Client: My target is a nucleoside 2-deoxyribosyltransferase from Pseudomonadota, with this sequence: MHIIFAQQPLEKSIFLAGPTPRDAATKSWRPQALEILRGLDFDGKVFVPETVGGGLPPNTYDPQVQWEWQALNQATVVVFWVPRDVATLPGFTTNTEFGLLAASSKLLLGFPGDAQKMRYLDRLAQRYHIPVHADLAELLEAAVEKTKNPYPFNGAGAELAF

The starting design is a 65-residue minibinder: SEEFKERIMEAEKFIIEVLLEEPGNDPDSEKKFEKAFKALQKLLDEGKYNEFAIDDVLIKELGLQ

The predicted pose of the binder on its target:
């Protein structure tokens, strides 16, 4: 049991959302993301929806879906990196997850300039004022910074009447 | 939970509509929507709903390749 008293630091976490490679011929972006987070000295938890060896677990249906939604809800910050290629990294469940969480104030979005089928996510990010980055390292730097003050109350007070 | 499944289904209806409305217009879009949505519901009902299965349905039924 861990006890966090009033005004002590809350636990920090980042979920790495985005397309999952189907096979070894396509490299996951998540190992590089973890290396970047280590280089930033991020001291929180990182939720990775892949196995240790990469890809989805062998039993991929209900248990994996349940784990992912539990982790998405528990995470302090959710990073969406979407280097979509319809042939090798489609990941259209990423659109569903992004849409369901868009109003949560805990999302960041990134995608490289050649990512496919990104119109929906880009428009939704604009509507909800979700930060968008073209570079994975810049995205993760922003995510680490956001974990320091994740609740939208501090951010909203400077811009919106609340 | 049943409420959670309903939210997923609504989000997927919207995503299928957006994918069909990409530039390049498809005159069979309503038929493709219905086939894709029914196929996704079948995955959910059969306990086979995962990222790869969903991608396969969407690519096949919407002609994304």
């Amino acid at each position: 049991m861990h006890i966090i008293f009033a005004q002590q630091p809350l636990e920090k976490s980042i979920f790495l959302a985005g397309p999952t490679p189907r096979d070894a011929a396509t490299k996951s972006w998540r190992p590089q993301a973890l290396e970047i987070l280590r280089g930033l000295d991020f001291d929180g938890k990182v939720f990775v929806p892949e196995t240790v060896g990469g890809g989805l677990p062998p039993n991929t249906y209900d248990p994996q879906v349940q784990w992912e939604w539990q982790a998405l809800n528990q995470a302090t910050v959710v990073v969406f990196w979407v280097p979509r290629d319809v042939a090798t990294l489609p990941g259209f469940t990423t659109n569903t997850e992004f849409g369901l969480l868009a109003a949560s104030s805990k999302l960041l979005l990134g995608f490289p300039g050649d990512a496919q089928k990104m119109r929906y996510l880009d428009r939704l990010a604009q509507r909800y004022h979700i930060p968008v980055h073209a570079d994975l390292a810049e995205l993760l730097e922003a995510a680490v910074e956001k974990t320091k003050n994740p609740y939208p109350f501090n951010g909203a007070g400077a811009e919106l009447a609340f | 939970s049943e409420e959670f499944k309903e939210r997923i289904m609504e989000a997927e209806k919207f995503i299928i509509e957006v994918l069909l409305e990409e530039p390049g217009n498809d005159p069979d879009s309503e038929k493709k929507f219905e086939k894709a949505f029914k196929a996704l519901q079948k995955l959910l009902d059969e306990g086979k709903y995962n990222e790869f299965a969903i991608d396969d349905v969407l690519i096949k039924e919407l002609g994304l390749q």

How does it sit on the target?

Consultant: The structures, and the binding verdicts drawn from them, are computed rather than measured. Along binder helix 1, Phe4, Ala11, Ile15 and Leu19 meet target Trp69, Leu100, Asn95 and Phe92, respectively. Binder Phe14 and Val18 lie against target Tyr120, and Glu22 pairs with target Arg119.

On binder helix 3, Glu51, Phe52 and Asp56 engage the target loop from Thr20 to Arg22. Binder Asp55 hydrogen-bonds to the backbone of target Gly91 and Phe92, while binder Leu58 and Ile59 cover nearby nonpolar side chains.

Client: What happens with L43R in helix 2 and D55N in helix 3?

Consultant: Predicted affinity decreases, so the starting design stays. Binder Leu43 has no lasting target contact, whereas Asp55 bonds to the target backbone. Neutral asparagine may suit those backbone NH groups less than a carboxylate does. However, this candidate cannot be placed reliably, and the two mutations' effects cannot be separated.

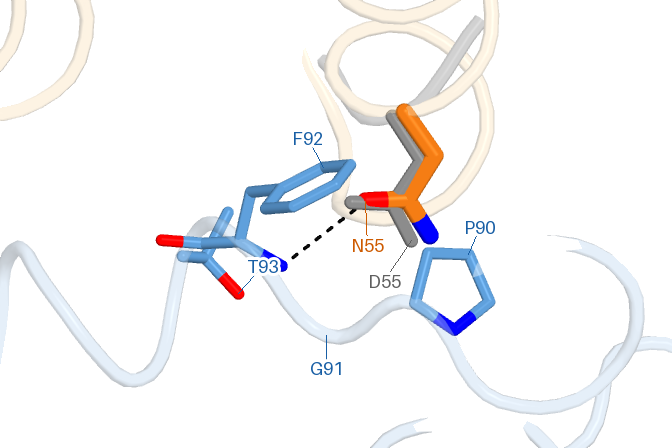
D55N beside target Pro90, Gly91, Phe92 and Thr93, with the old side chain gray, the new one orange and target residues blue. Throughout, dashed lines are the polar contacts of just the one model drawn; the discussion ignores those that don't recur across predictions.

Client: How about A11V in helix 1?

Consultant: Predicted affinity rises sharply, making this the best design so far. Alanine contacts target Leu100, and valine reaches target Gly99 too, suggesting that its extra methyl groups fill space against that helix. Binder Phe4 also gains target Leu100, and Glu12 a hydrogen bond to target Thr96, although helix 3 loses some packing. A11V carries forward.

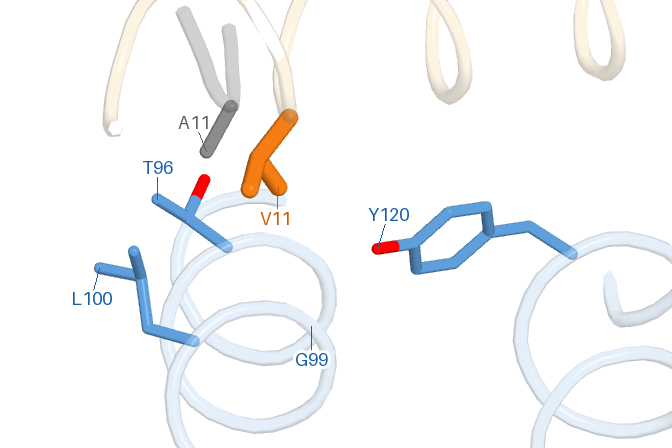
A11V with target Thr96, Gly99, Leu100 and Tyr120.

Client: And E6K, in the same helix?

Consultant: Predicted affinity is essentially unchanged, and the mutation is not kept. Neither glutamate nor lysine makes steady contact with the target here, which probably explains why the charge reversal is tolerated despite some shifted contacts elsewhere.

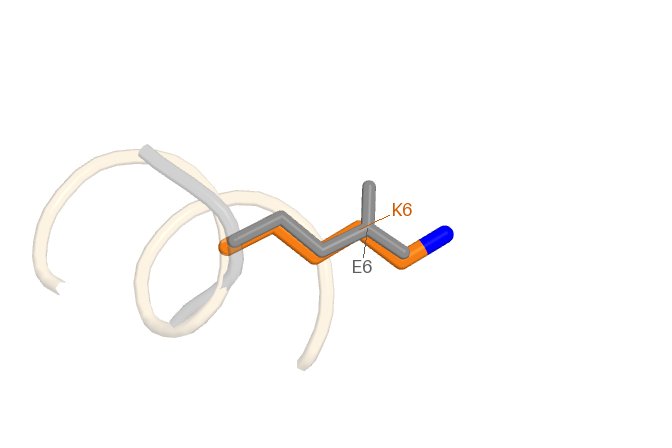
E6K, with no target residue close enough to be drawn.

Client: What does D56T do in helix 3?

Consultant: It is predicted to destabilize the complex greatly, so Asp56 stays. Its salt bridge to target Arg22 becomes a hydrogen bond from neutral threonine, which suggests that the charge matters. Farther away, binder Glu22 also loses its hydrogen bonds to the backbone of target Met118 and Arg119.

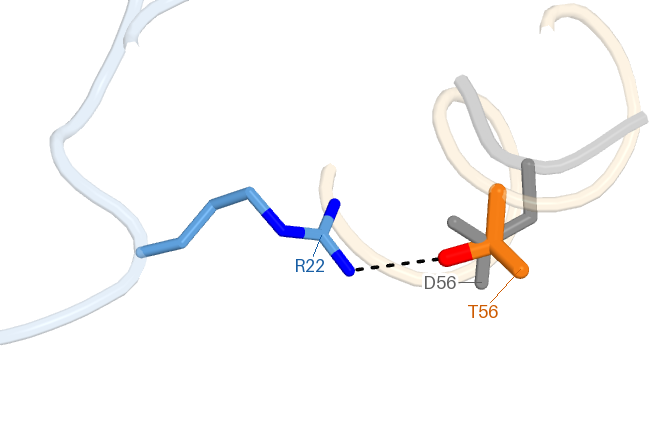
D56T next to target Arg22.

Client: What about E21G in helix 1?

Consultant: The modelled interface deteriorates badly, and the candidate is dropped. Binder Glu21 forms a salt bridge with target Arg123 and a hydrogen bond from its own backbone to target Arg119. Glycine only grazes Arg119, and binder Glu22 again loses its bonds to the target backbone. The missing charge and glycine's poor helix propensity could both contribute.

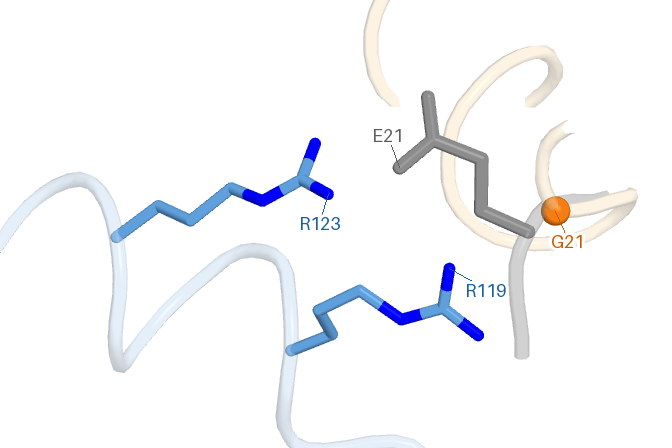
E21G with target Arg119 and Arg123.

Client: Suppose E21Y in helix 1 comes with F52Y in helix 3?

Consultant: That candidate is predicted to bind far more weakly, so neither is kept. Binder Tyr21 lies against target Arg119, Tyr120 and Arg123, but the salt bridge is gone. Binder Tyr52 retains phenylalanine's contacts with target Pro21, Arg22 and Leu56, adding hydrogen bonds to the Pro21 and Leu56 backbone. Losing the acid at 21 is a plausible cause, given E21G, but neither mutation is isolated.

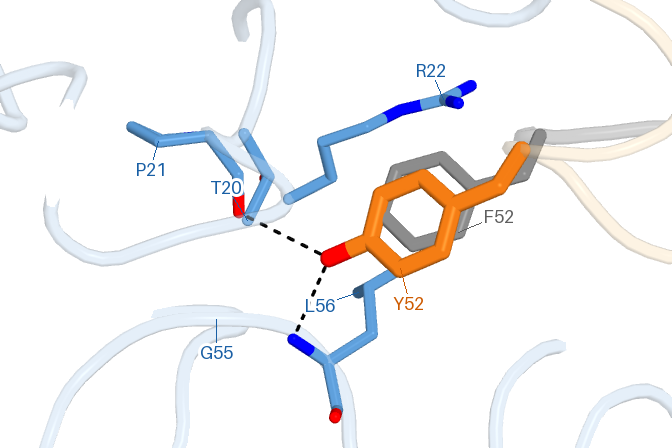
F52Y among target Thr20, Pro21, Arg22, Gly55 and Leu56.

Client: And R7F with E21R, both in helix 1?

Consultant: Predicted affinity falls steeply, and both are set aside. Binder Arg7 ordinarily rests against target Leu100 and hydrogen-bonds to its backbone, a bond phenylalanine's side chain cannot make. Arginine at 21 would bring positive charge toward target Arg119 and Arg123. Either could hurt, but the candidate's placement is too uncertain to reveal its contacts.

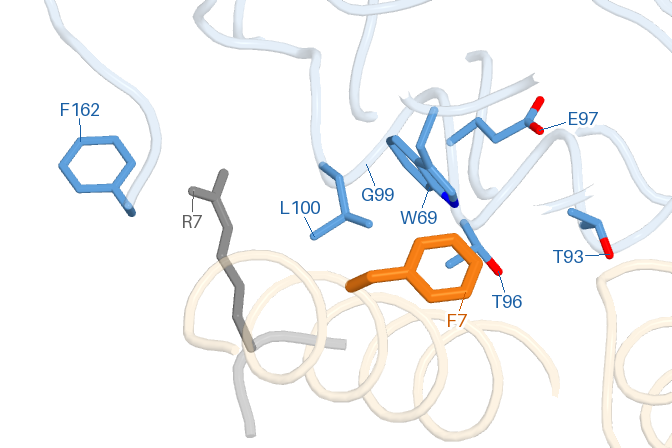
R7F laid onto the earlier design's pose, near target Trp69, Thr96, Glu97 and Leu100.

Client: How does F52R fare in helix 3?

Consultant: Predicted affinity decreases greatly, so Phe52 remains. Arginine still touches target Arg22 and bonds to its backbone, but gives up the ring's packing with target Pro21 and Leu56. It also puts a positive charge beside Arg22, and that repulsion may outweigh the contacts gained elsewhere.

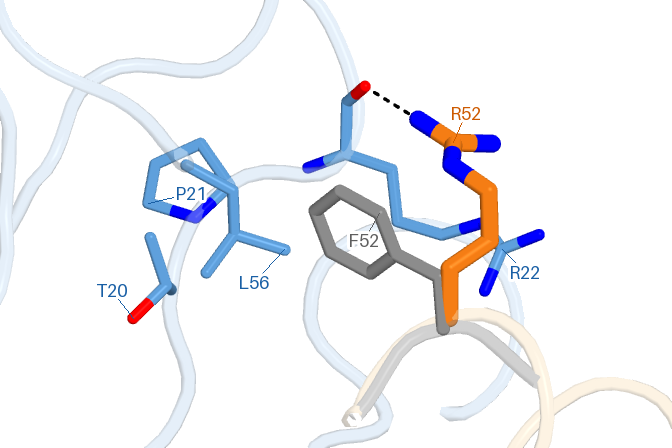
F52R beside target Thr20, Pro21, Arg22 and Leu56.

Client: What about I59Y, farther along that helix?

Consultant: It is predicted to destabilize the complex severely and is not kept. Binder Ile59 fits against target Val86 and Pro90, a nonpolar patch. Tyrosine may be too long or too polar for it, though there is no trustworthy bound arrangement to confirm this.

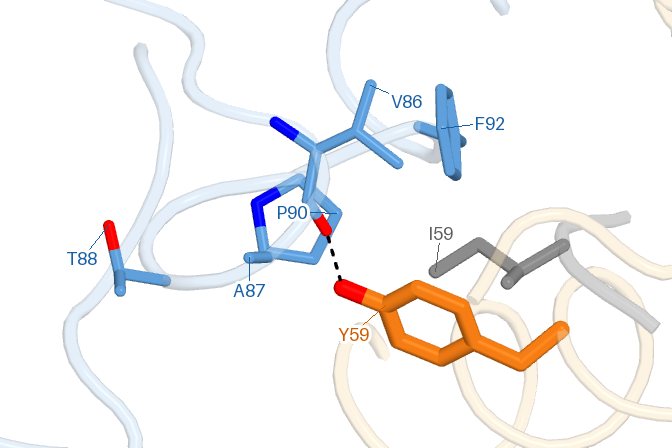
I59Y with target Val86, Ala87, Thr88, Pro90 and Phe92.

Client: What does F52D do?

Consultant: Predicted affinity holds about level, and Phe52 stays. Aspartate trades the ring's packing against target Pro21, Arg22 and Leu56 for a salt bridge with Arg22. Alongside F52R, this suggests that opposite charge can compensate for the lost packing, whereas like charge cannot.

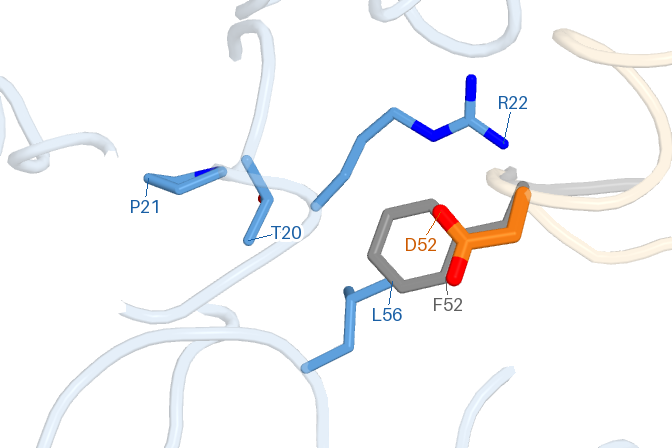
F52D beside target Thr20, Pro21, Arg22 and Leu56.

Client: And I54V, also in helix 3?

Consultant: The modelled interface improves, and I54V joins A11V in the best design so far. Isoleucine at this stage only brushes target Phe92 and Thr93, while valine settles against Thr93. Binder Val11, Tyr49 and Phe52 gain contacts with target Thr96, Thr93 and Thr20, respectively, so the shorter side chain may let the whole binder seat more closely.

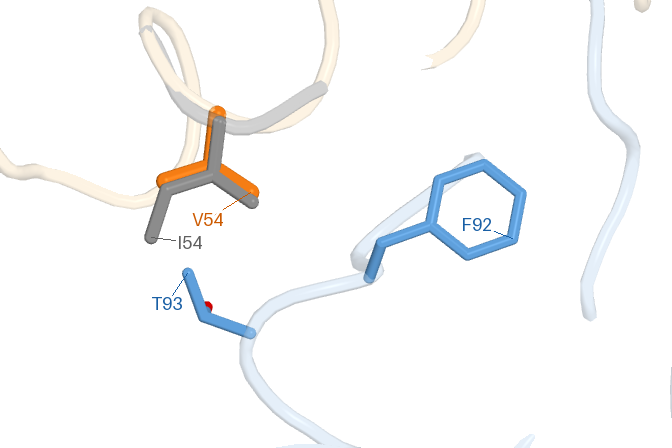
I54V with target Phe92 and Thr93.

Client: How about Y49W, in the loop before helix 3?

Consultant: There is little change in predicted affinity, so Tyr49 stays. Tyrosine contacts target Thr93 and hydrogen-bonds to target Thr96. Tryptophan keeps the former, loses the latter and reaches target Tyr61, apparently an even exchange of a polar bond for more packing.

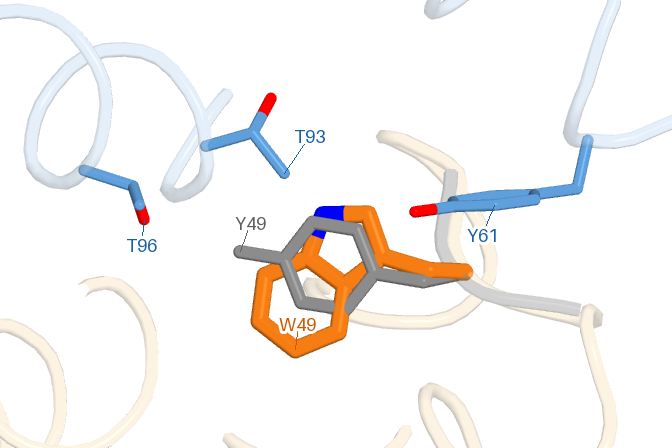
Y49W among target Tyr61, Thr93 and Thr96.

Client: What happens with D55L in helix 3?

Consultant: Predicted affinity falls a long way, and Asp55 is retained. Aspartate nestles against target Pro90 and Gly91 and bonds to the backbone of Gly91 and Phe92. Leucine branches similarly but cannot accept those hydrogen bonds. That is a likely cause, although the model finds no dependable position for this candidate.

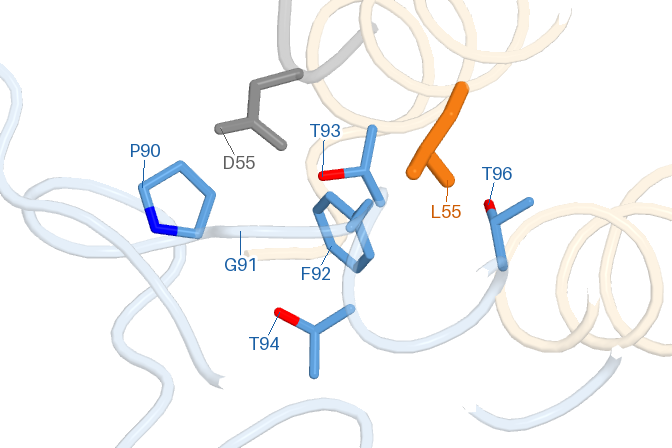
D55L laid onto the earlier design's pose, near target Pro90, Gly91, Phe92 and Thr93.

Client: What if V11A restores the alanine in helix 1?

Consultant: Predicted affinity stays about the same, and Val11 is kept. Valine contacts target Thr96, Gly99 and Leu100, whereas alanine merely skims Thr96 and Leu100. The contacts do not explain why reversing a large gain costs so little. Perhaps position 11 matters less once binder Val54 is present.

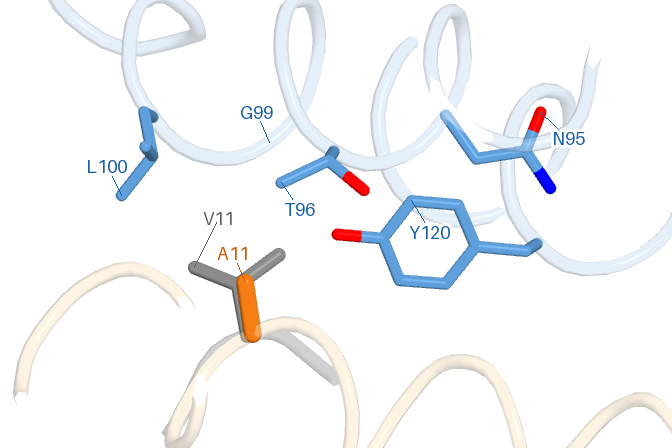
V11A with target Asn95, Thr96, Gly99, Leu100 and Tyr120.

Client: And F14Q together with P23E, both in helix 1?

Consultant: This candidate is predicted to bind more tightly, and both mutations enter the best design so far. Glutamine at 14 gives up most of phenylalanine's contact with target Tyr120. Binder Pro23 has no consistent partner, but Glu23 forms a salt bridge with target Lys117. Another acid facing this basic stretch is an appealing explanation, though neither mutation can be credited alone.

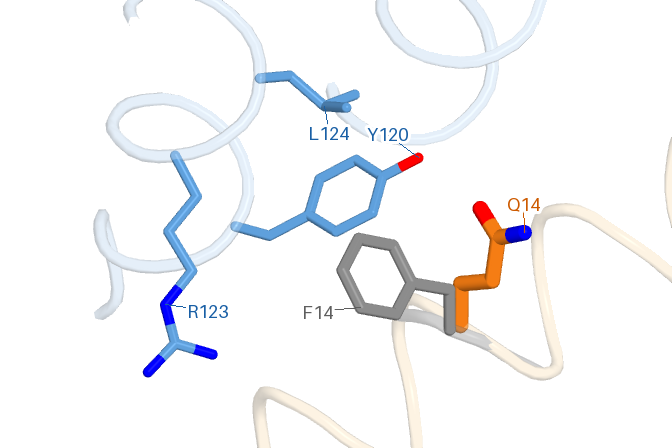
F14Q beside target Tyr120, Arg123 and Leu124.

Client: What does R7V do in that helix?

Consultant: The modelled interface is about as good as before, and Arg7 stays. In this design the arginine leans on target Leu100 without its earlier hydrogen bond, and valine hardly reaches that leucine. The contact therefore seems to contribute little here.

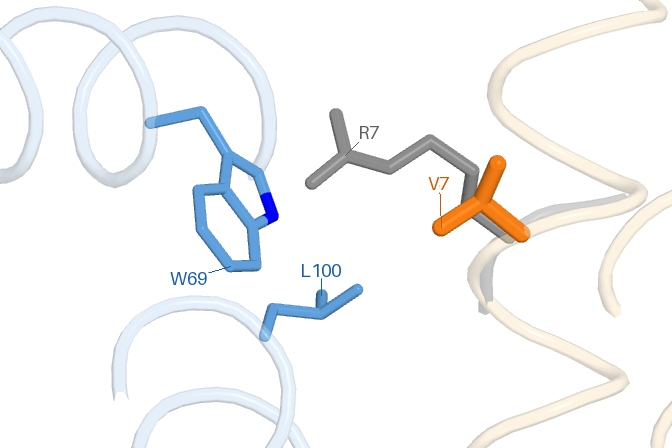
R7V with target Trp69 and Leu100.

Client: How does D55F fare in helix 3?

Consultant: The modelled interface deteriorates sharply, so Asp55 remains. The ring touches target Arg22, Val86, Pro90 and Phe92, but the hydrogen bonds to the Gly91 and Phe92 backbone vanish. Binder Ile59 also loses target Val86 and Pro90, as though crowded out. As with leucine, nonpolar bulk appears unable to replace aspartate's bonds.

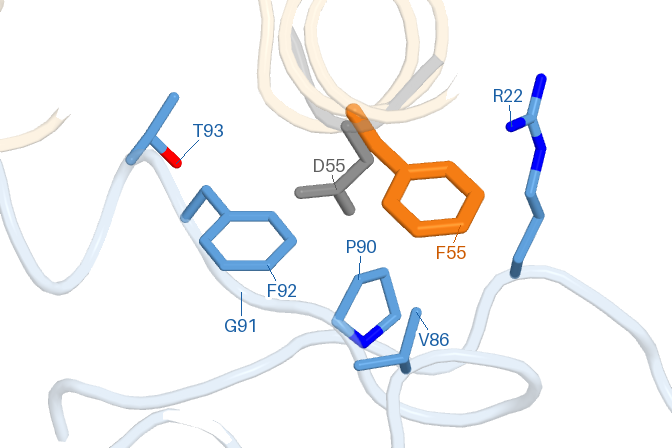
D55F among target Arg22, Val86, Pro90, Gly91 and Phe92.

Client: What about E12M in helix 1 with Y49F in the loop?

Consultant: Predicted affinity scarcely moves, and neither is adopted. Methionine keeps binder Glu12's packing against target Thr96 but not its hydrogen bond. Binder Tyr49 now rests against target Tyr61 and Thr93, whereas phenylalanine only grazes target Val65 and Thr93. Both polar groups seem dispensable, at least in this combination.

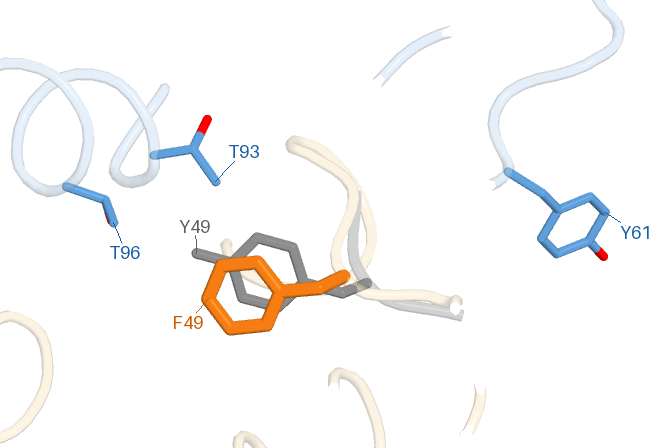
Y49F with target Tyr61, Thr93 and Thr96.

Client: And E12P in helix 1 with L44A in helix 2?

Consultant: The pair is predicted to bind more weakly and is not kept. Proline loses binder Glu12's contact with target Thr96 altogether, and alanine loses Leu44's faint touch on target Tyr61. Binder Phe4 and Tyr49 also slip off target Trp69 and Thr93, respectively. Since methionine appears tolerated at 12, proline may be distorting the helix, but L44A could contribute too.

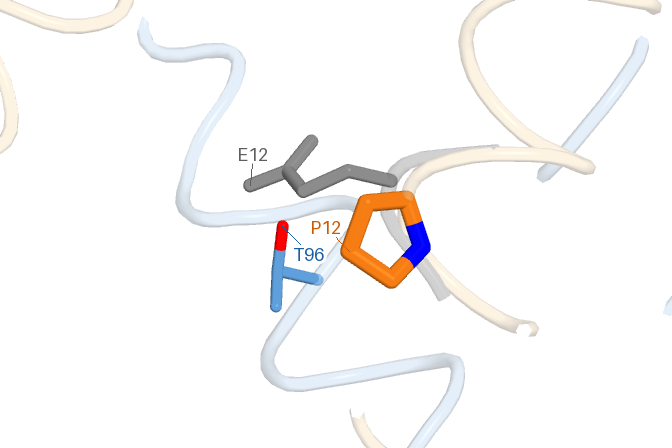
E12P next to target Thr96.

Client: Which design is best overall?

Consultant: The one carrying A11V, F14Q, P23E and I54V, whose predicted affinity is far above the start's and whose interface is modelled with confidence. Its sequence is: SEEFKERIMEVEKQIIEVLLEEEGNDPDSEKKFEKAFKALQKLLDEGKYNEFAVDDVLIKELGLQ

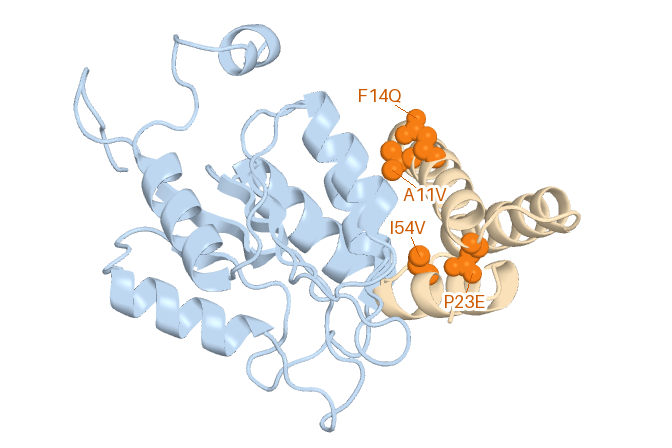
The whole final complex, with the target pale blue, the binder pale orange and side chains that differ from the start as orange spheres.

Client: So what does this target want from a binder?

Consultant: The predictions favor well-placed acids surrounded by close nonpolar packing. On binder helix 3, they favor Asp55 for the backbone of target Gly91 and Phe92, and Asp56 for target Arg22. On helix 1, Glu21, Glu22 and Glu23 face the target's basic Lys117, Arg119 and Arg123, with the clearest evidence for Glu21.

For packing, they favor compact branched side chains: binder Val54 against target Thr93, Ile59 against target Val86 and Pro90, and Val11 against target Gly99 and Leu100, though that last benefit depends on context. Binder position 52 accepts phenylalanine or aspartate, and positions 6, 7 and 49 allow some variation.

They argue against removing the acids at binder positions 21, 55 and 56, placing positive charge beside the target's arginines, or putting bulky rings at 55 or 59. More tentatively, they also disfavor proline in the middle of helix 1.